The target is a nucleotide-binding universal stress protein of the UspA family from Umezawaea.

Target sequence: MAEDDRRIVVGVDGTETAAAALRWAVRQSGYTGARLEAVLAWESPATYEWAPDLTDPADVEAAAREVLDKALADVAAPVTRSVVRGNAVRVLLDAARGAELLVLGSQGTDELKGSVGLHCLHHATCPVLVVRG

Starting nanobody, numbered sequentially along the chain: QVQLQESGGGLVQPGGSLRLSCAASGRTTNILRMSWFRQAPGKEREFVATANVYAGKNFYADSVQGRFTVSRDNAKNTVYLQMNSLKPEDTAVYYCAILGEDPDDDWRNYWGQGTQVTVSS

Folding the sequences together gives this model.
């Protein structure tokens, strides 16, 4: 497989559990040589802790980009940054098509029921790593 | 703990070349990547290149692709940055780094002190 085709996709949402997932994804890419893609999905209208008063979709997207940029500030590899409007499960599954690994955070096994992580585990076409918080 | 020491910086004319070195010492087992960053006056620090220890693929920022080559000597725990076709916008302090690799080291980042590269006519 050509080295440029190998990707690891990691979900980012500004939480500490997503930050843990990112650290493990970065580590895994150091062993495999895969490129990293960090994906932040957002929906509008929505209430987010990082954008509590914003209603304009362009403003929400800008705030989401700042969240992603902050999360990636010290990553020692090029990272494709994807801020995508849409349902998180759909966005992550689409991004992970053809990827070697999808990496997601979880705060524990009790939070997997009905969660983005559980749905991705059921429907992903690549291996999924869930990093427990 | 890991210590990183850069060397090889200097003043060079546009179109010239320099080779930077970064030696790692201390606890150097399990290093996955040795990376180069740079910071120009008044700008944020930016990624330049990464040498992977295990995978055979190195990574470069778009601004240096094709001009810079990163390589490593694993026996000496040393990474090199060969900088060709230098431009005034490459002027910066260049830093060597090992960032966030080891959960047993609490994902600690290690930075060198930096070496100045100045490209001017």
């Amino acid at each position: 497989m050509a080295e440029d085709d190998r990707r690891i996709v990691v979900g980012v949402d500004g939480t500490e559990t997503a930050a843990a997932a990112l650290r493990w994804a970065v580590r895994q890419s150091g062993y495999t040589g895969a490129r990293l893609e960090a994906v932040l999905a957002w929906e509008s209208p929505a209430t987010y802790e990082w954008a509590p008063d914003l209603t304009d979709p362009a403003d929400v997207e800008a705030a989401a980009r700042e969240v992603l940029d902050k999360a990636l500030a010290d990553v020692a590899a090029p990272v494709t940054r994807s801020v995508v409007r849409g349902n998180a499960v759909r966005v992550l599954l689409d991004a992970a098509r053809g990827a070697e690994l999808l990496v997601l955070g979880s705060q524990g096994t009790d939070e997997l029921k009905g969660s983005v992580g559980l749905h991705c585990l059921h429907h992903a076409t690549c291996p999924v790593l869930v990093v427990r918080g | 703990q890991v210590q990183l020491q850069e060397s090889g910086g200097g003043l060079v004319q546009p179109g010239g070349s320099l080779r930077l070195s970064c030696a790692a010492s201390g606890r150097t087992t399990n290093i996955l990547r040795m990376s180069w960053f740079r910071q120009a006056p008044g700008k944020e620090r930016e990624f330049v290149a990464t040498a992977n220890v295990y995978a055979g693929k190195n990574f470069y920022a778009d601004s240096v692709q094709g001009r810079f080559t990163v390589s490593r000597d694993n026996a000496k725990n040393t990474v090199y940055l060969q900088m060709n076709s230098l431009k005034p916008e490459d002027t910066a302090v260049y830093y060597c780094a090992i960032l966030g690799e080891d959960p047993d080291d609490d994902w600690r980042n290690y930075w060198g002190q930096g070496t100045q590269v100045t490209v001017s006519s």

All structures and binding changes described here are computational predictions, not experimental observations.

## Variant 1: positions 55 and 59

Isoleucine in place of Ala55, with arginine in place of Phe59, is predicted to be severely damaging relative to the starting design, our first reference. There, Ala55 only grazes the target, while Phe59 lies against target Arg35 and Pro78. The variant cannot be placed reliably, but a positive charge beside Arg35 is a plausible liability.

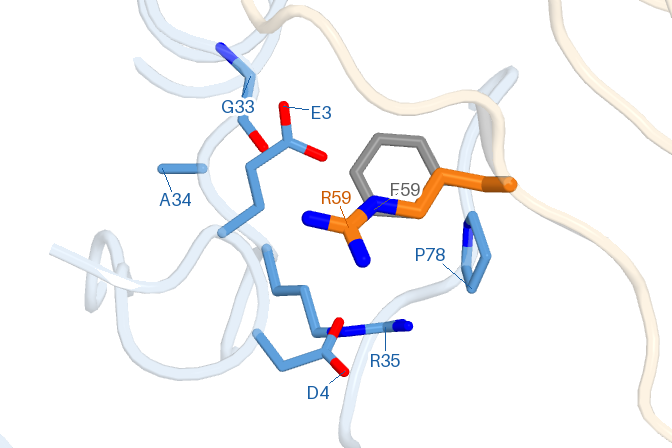
Arginine in place of Phe59, overlaid on the reference pose near target Arg35 and Pro78, with the old side chain gray, the new one orange and target residues blue. Throughout, dashed lines are the polar contacts of just the one model drawn; the text follows the consensus of the predictions, so the two can differ.

## Variant 2: positions 33 and 35

With tyrosine in place of Arg33 and isoleucine in place of Ser35, predicted binding is much weaker. Arg33 hydrogen-bonds to target Ser29 and the Val26 backbone, and Ser35 just reaches target Ala76. No dependable pose emerges, so lost bonds and added bulk cannot be separated as causes.

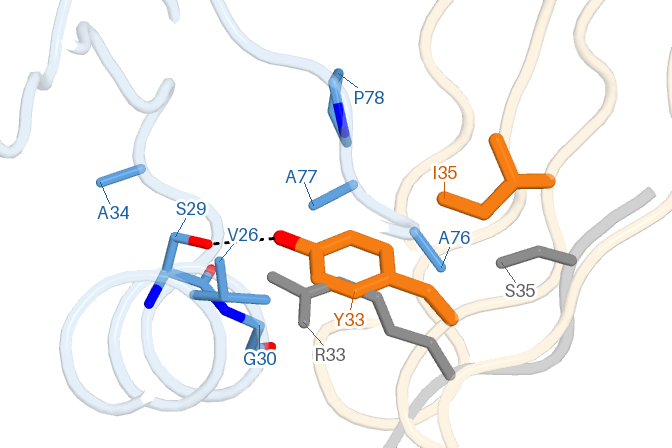
Tyrosine in place of Arg33 and isoleucine in place of Ser35, near target Val26, Ser29 and Ala76.

## Variant 3: positions 32, 35 and 54

Arginine in place of Leu32, tryptophan in place of Ser35 and aspartate in place of Tyr54 give a large predicted loss. Leu32 and Tyr54 both rest on target Tyr31. Charged replacements may suit that ring poorly, and tryptophan may crowd target Ala76, though the variant's geometry is uncertain.

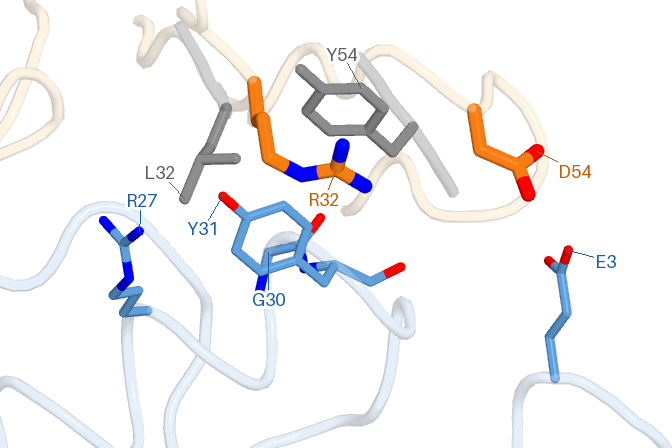
Arginine in place of Leu32 and aspartate in place of Tyr54, overlaid on the reference pose near target Arg27 and Tyr31.

## Variant 4: positions 32 and 50

Phenylalanine in place of Leu32, with proline in place of Thr50, scores far below the reference and leaves the pose unresolved. Proline cannot reproduce the hydrogen bond from Thr50 to the target's Ala76 backbone and may distort the binder's strand. Phenylalanine could also fit less well against target Tyr31.

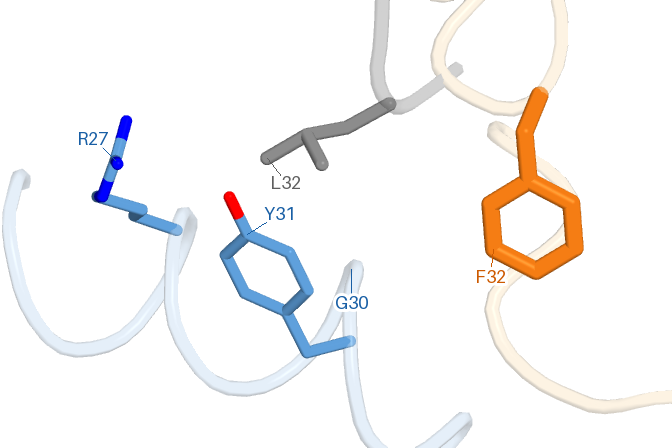
Phenylalanine in place of Leu32, overlaid on the reference pose beside target Arg27, Gly30 and Tyr31.

## Variant 5: positions 33 and 99

Histidine in place of Arg33 and arginine in place of Leu99 are together predicted to be strongly deleterious. Histidine has less reach toward target Val26 and Ser29, and arginine puts a charge where leucine meets the methyl group of target Ala76. Without a trustworthy pose, either explanation is tentative.

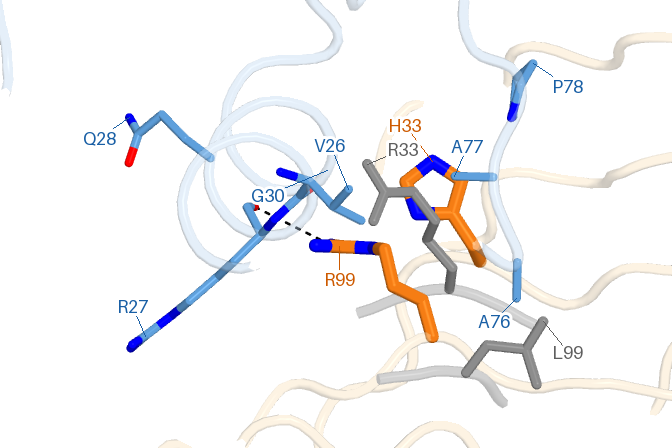
Arginine in place of Leu99 and histidine in place of Arg33, near target Val26, Arg27 and Ala76.

## Variant 6: positions 33 and 107

Predicted binding is far weaker with phenylalanine in place of Arg33 and leucine in place of Trp107. The pair removes the arginine's hydrogen bonds and the broad ring covering target Arg23, Trp24 and Arg27. No convincing complex shows what the replacements do.

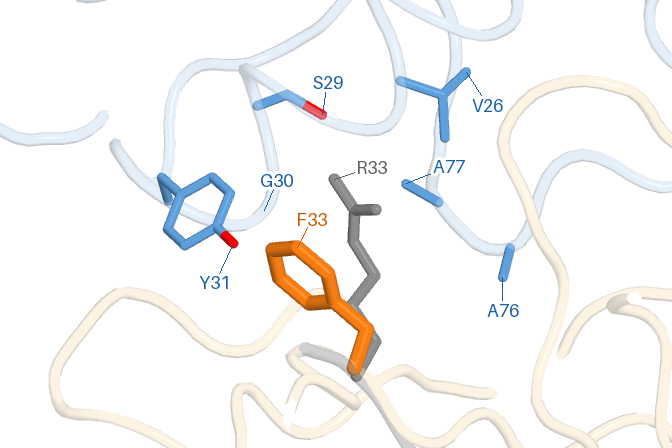
Phenylalanine in place of Arg33, overlaid on the reference pose near target Val26, Ser29 and Gly30.

## Variant 7: positions 32 and 102

Phenylalanine in place of Leu32, now with leucine in place of Asp102, brings a large predicted loss. Asp102 only brushes target Arg27, although its charge may complement that residue. The larger ring beside target Tyr31 is another suspect, but the pose is too uncertain to judge.

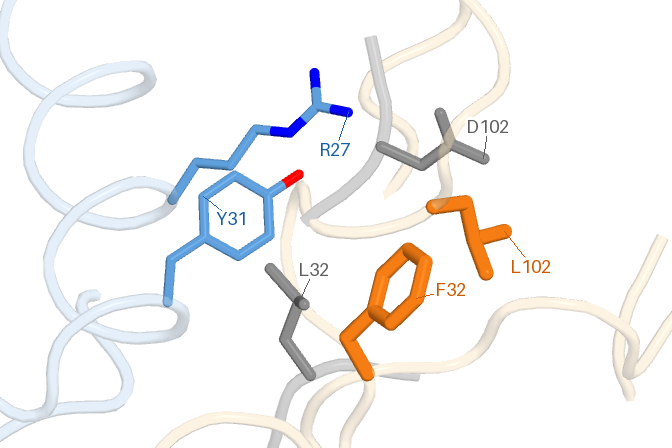
Phenylalanine in place of Leu32 and leucine in place of Asp102, with target Arg27 and Tyr31.

## Variant 8: positions 32, 57 and 59

Combining phenylalanine in place of Leu32 with tyrosine in place of both Lys57 and Phe59 is predicted to be highly damaging. Lys57 touches target Glu3 and forms a salt bridge with Asp4, which tyrosine cannot do. The residues facing target Tyr31, Arg35 and Pro78 also grow, perhaps spoiling their fit, and no reliable pose results.

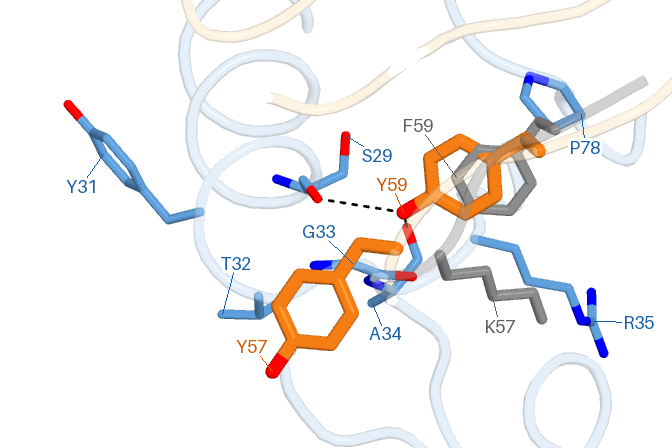
Tyrosine in place of both Lys57 and Phe59, near target Gly33, Arg35 and Pro78.

## Variant 9: positions 57 and 101

Histidine in place of Lys57, with aspartate in place of Glu101, is predicted to be beneficial. His57 leaves target Glu3 and Asp4 for Gly33, so the salt bridge appears dispensable. Asp101 keeps the backbone hydrogen bond to target Arg27, and binder Asn52 gains a bond to the target's Gly30 backbone. The shorter side chains may let the loops settle against the helix. Both substitutions enter the new reference.

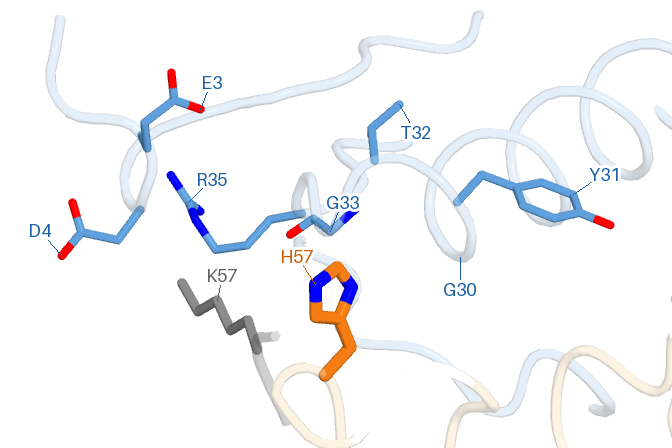
Histidine in place of Lys57, near target Glu3, Asp4 and Gly33.

## Variant 10: positions 33, 54 and 55

Phenylalanine in place of Arg33, with valine in place of both Tyr54 and Ala55, yields a predicted gain. Phe33 trades hydrogen bonds for packing against target Gly30, Ala77 and Pro78, a nonpolar surface suited to a flat ring. Val54 meets target Gly30 as well as Tyr31, and Val55 finds a steady contact at Gly33.

The pose shifts: binder Thr50 loses its bond to target Ala76 and leans on Pro78, while binder Leu99 reaches target Val26. Phe33 also appeared in variant 6, so its value seems to depend on its surroundings. All three substitutions carry forward.

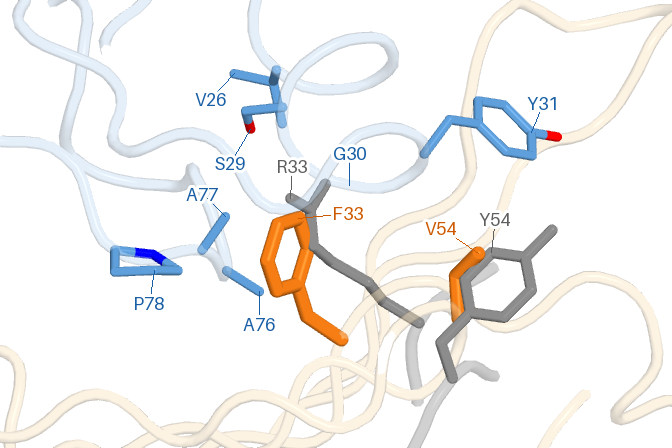
Phenylalanine in place of Arg33 and valine in place of Tyr54, near target Gly30, Tyr31, Ala77 and Pro78.

## Variant 11: positions 99 and 107

Alanine in place of Leu99 and leucine in place of Trp107 are jointly predicted to be advantageous. Ala99 keeps target Ala76 but releases Val26. Leu107 takes up Val26, giving up target Val75 while retaining Arg23 and Arg27.

Trimming both side chains may allow closer seating, since Phe33 now also reaches target Val26 and Ser29, and binder Ala97 meets Ala76. Although binder Arg45 loses a salt bridge to target Asp74, this variant becomes the reference.

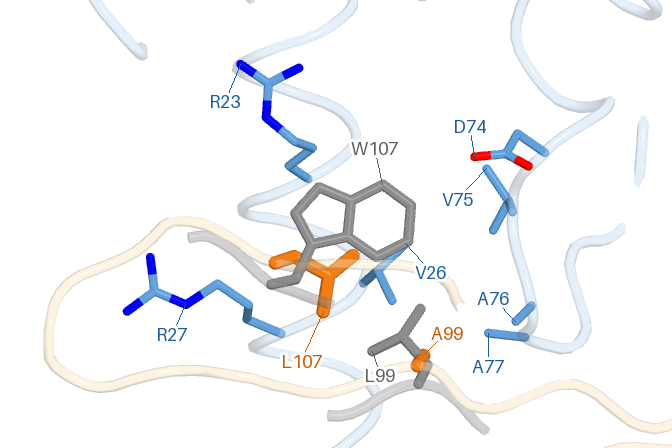
Leucine in place of Trp107 and alanine in place of Leu99, near target Arg23, Val26, Arg27 and Ala76.

## Variant 12: positions 52 and 109

With leucine in place of Asn52 and lysine in place of Asn109, the variant scores far below the reference. The asparagines hydrogen-bond to the target backbone at Gly30 and Ala76, respectively, and pack around those sites. Neither replacement keeps a steady contact, the binder moves, and Phe33 loses target Ser29 and Pro78. One or both amides probably help hold the pose.

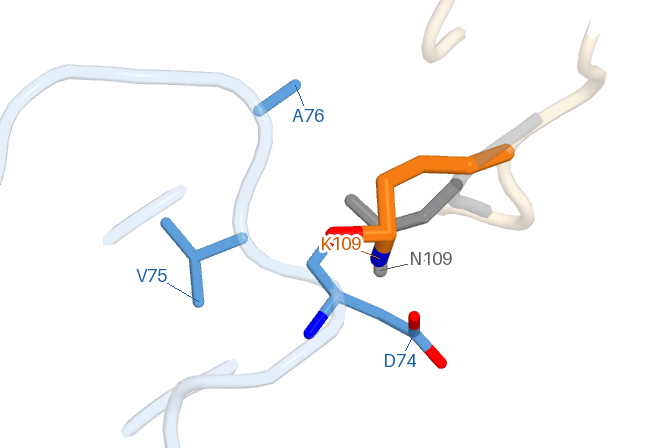
Lysine in place of Asn109, with target Asp74, Val75 and Ala76.

## Variant 13: positions 57, 106 and 109

Asparagine in place of His57, glutamate in place of Asp106 and tyrosine in place of Asn109 are predicted to be neutral overall. Position 57, which touches target Glu3 in the current reference, now bonds to the Gly33 backbone. Glu106 loses the salt bridge to target Arg23, and Tyr109 stays against target Asp74, Val75 and Ala76 without the backbone bond. New packing by binder Val55 and Phe59 may offset these losses. The reference is unchanged.

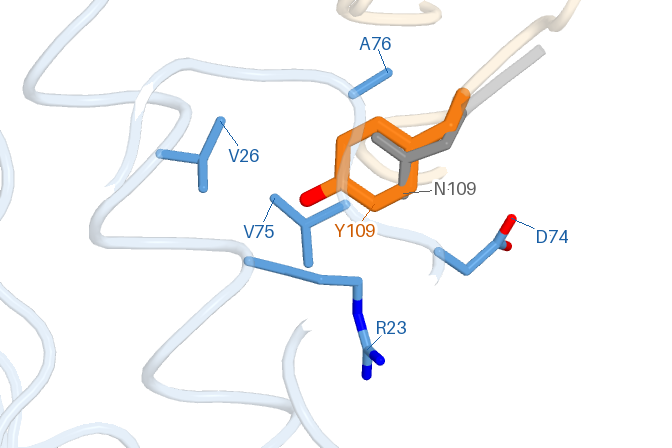
Tyrosine in place of Asn109, beside target Asp74, Val75 and Ala76.

## Variant 14: positions 59, 99 and 101

Asparagine in place of Phe59, glycine in place of Ala99 and arginine in place of Asp101 produce a large predicted loss. In the reference, Asp101 forms a salt bridge with target Arg27 and a hydrogen bond with Tyr31, so reversing its charge plausibly causes repulsion. The other substitutions remove nonpolar surface facing target Arg35 and Ala76. There is no credible pose to help distinguish these effects.

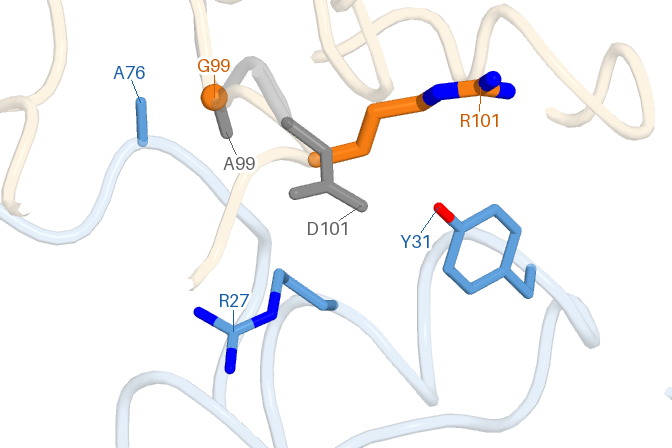
Arginine in place of Asp101 and glycine in place of Ala99, with target Arg27, Tyr31 and Ala76.

## Variant 15: positions 32 and 98

Phenylalanine in place of Leu32, with tyrosine in place of Ile98, is predicted to be strongly deleterious. Their own contacts do not explain this: position 32 still meets target Arg27 and Tyr31, and position 98 still skims Ala76. The added bulk may act indirectly, as Phe33 loses target Val26 and Ser29, and Asp101 no longer packs against Tyr31.

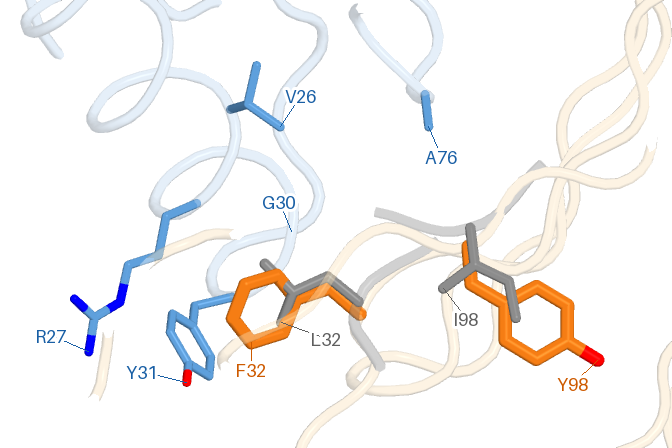
Phenylalanine in place of Leu32 and tyrosine in place of Ile98, near target Arg27, Tyr31 and Ala76.

## Variant 16: positions 59 and 107

With valine in place of Phe59 and phenylalanine in place of Leu107, predicted binding is much weaker. The binder relocates, and Val59 touches target Leu54 instead of Arg35. Phe107 has no lasting contact, whereas leucine fitted among target Arg23, Val26 and Arg27, and binder Asp106 loses its salt bridge. Either substitution could drive the move.

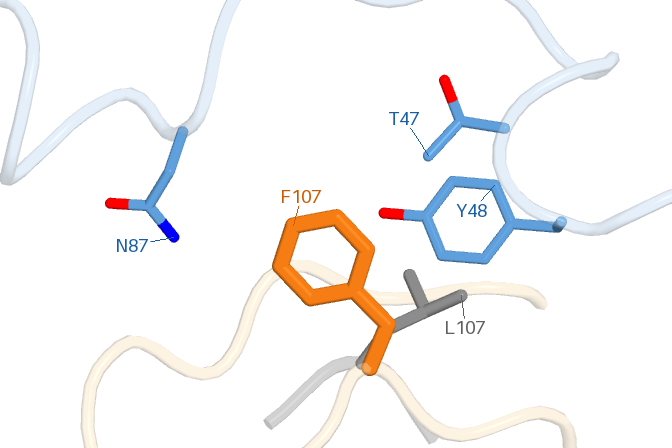
Phenylalanine in place of Leu107, with the old binder overlaid on the new pose near target Thr47, Tyr48 and Asn87.

## The resulting design

Variant 11 is the best overall, with predicted binding far stronger than the start and a confidently modelled interface. It carries Phe33, Val54, Val55, His57, Ala99, Asp101 and Leu107.

Final sequence: QVQLQESGGGLVQPGGSLRLSCAASGRTTNILFMSWFRQAPGKEREFVATANVVVGHNFYADSVQGRFTVSRDNAKNTVYLQMNSLKPEDTAVYYCAIAGDDPDDDLRNYWGQGTQVTVSS

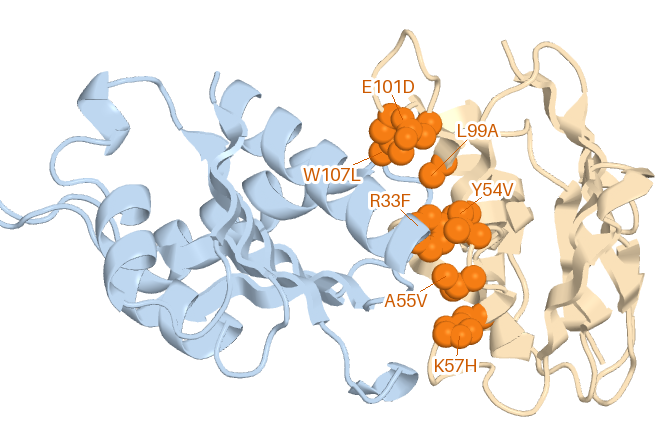
The final complex, with the target pale blue, the binder pale orange and side chains that differ from the start as orange spheres.

## What the target wants

The predictions favor compact nonpolar packing across the target's Arg23–Tyr31 helix and Asp74–Pro78 loop. Binder Phe33 bridges the two, accompanied by modest aliphatic side chains: leucine at 32 and 107, valine at 54 and 55, and alanine at 99.

Around this core, they favor acidic residues at binder positions 101 and 106, facing target Arg27 and Arg23, and small polar groups that bond to the target backbone, as Ser35, Asn52 and Asn109 do. Position 57 accepts histidine or asparagine, and tyrosine at 109 is tolerated in one combination.

The predictions argue against replacing binder Leu32 or Phe59, since every variant that does so fares far worse. They also disfavor combinations that put positive charge at 99, 101 or 109, or remove the amides at 52 and 109 together. Because no substitution is tested alone, these preferences apply to combinations: Phe33 and Leu107 are predicted to be damaging as a pair in the starting design, yet both belong to the best one.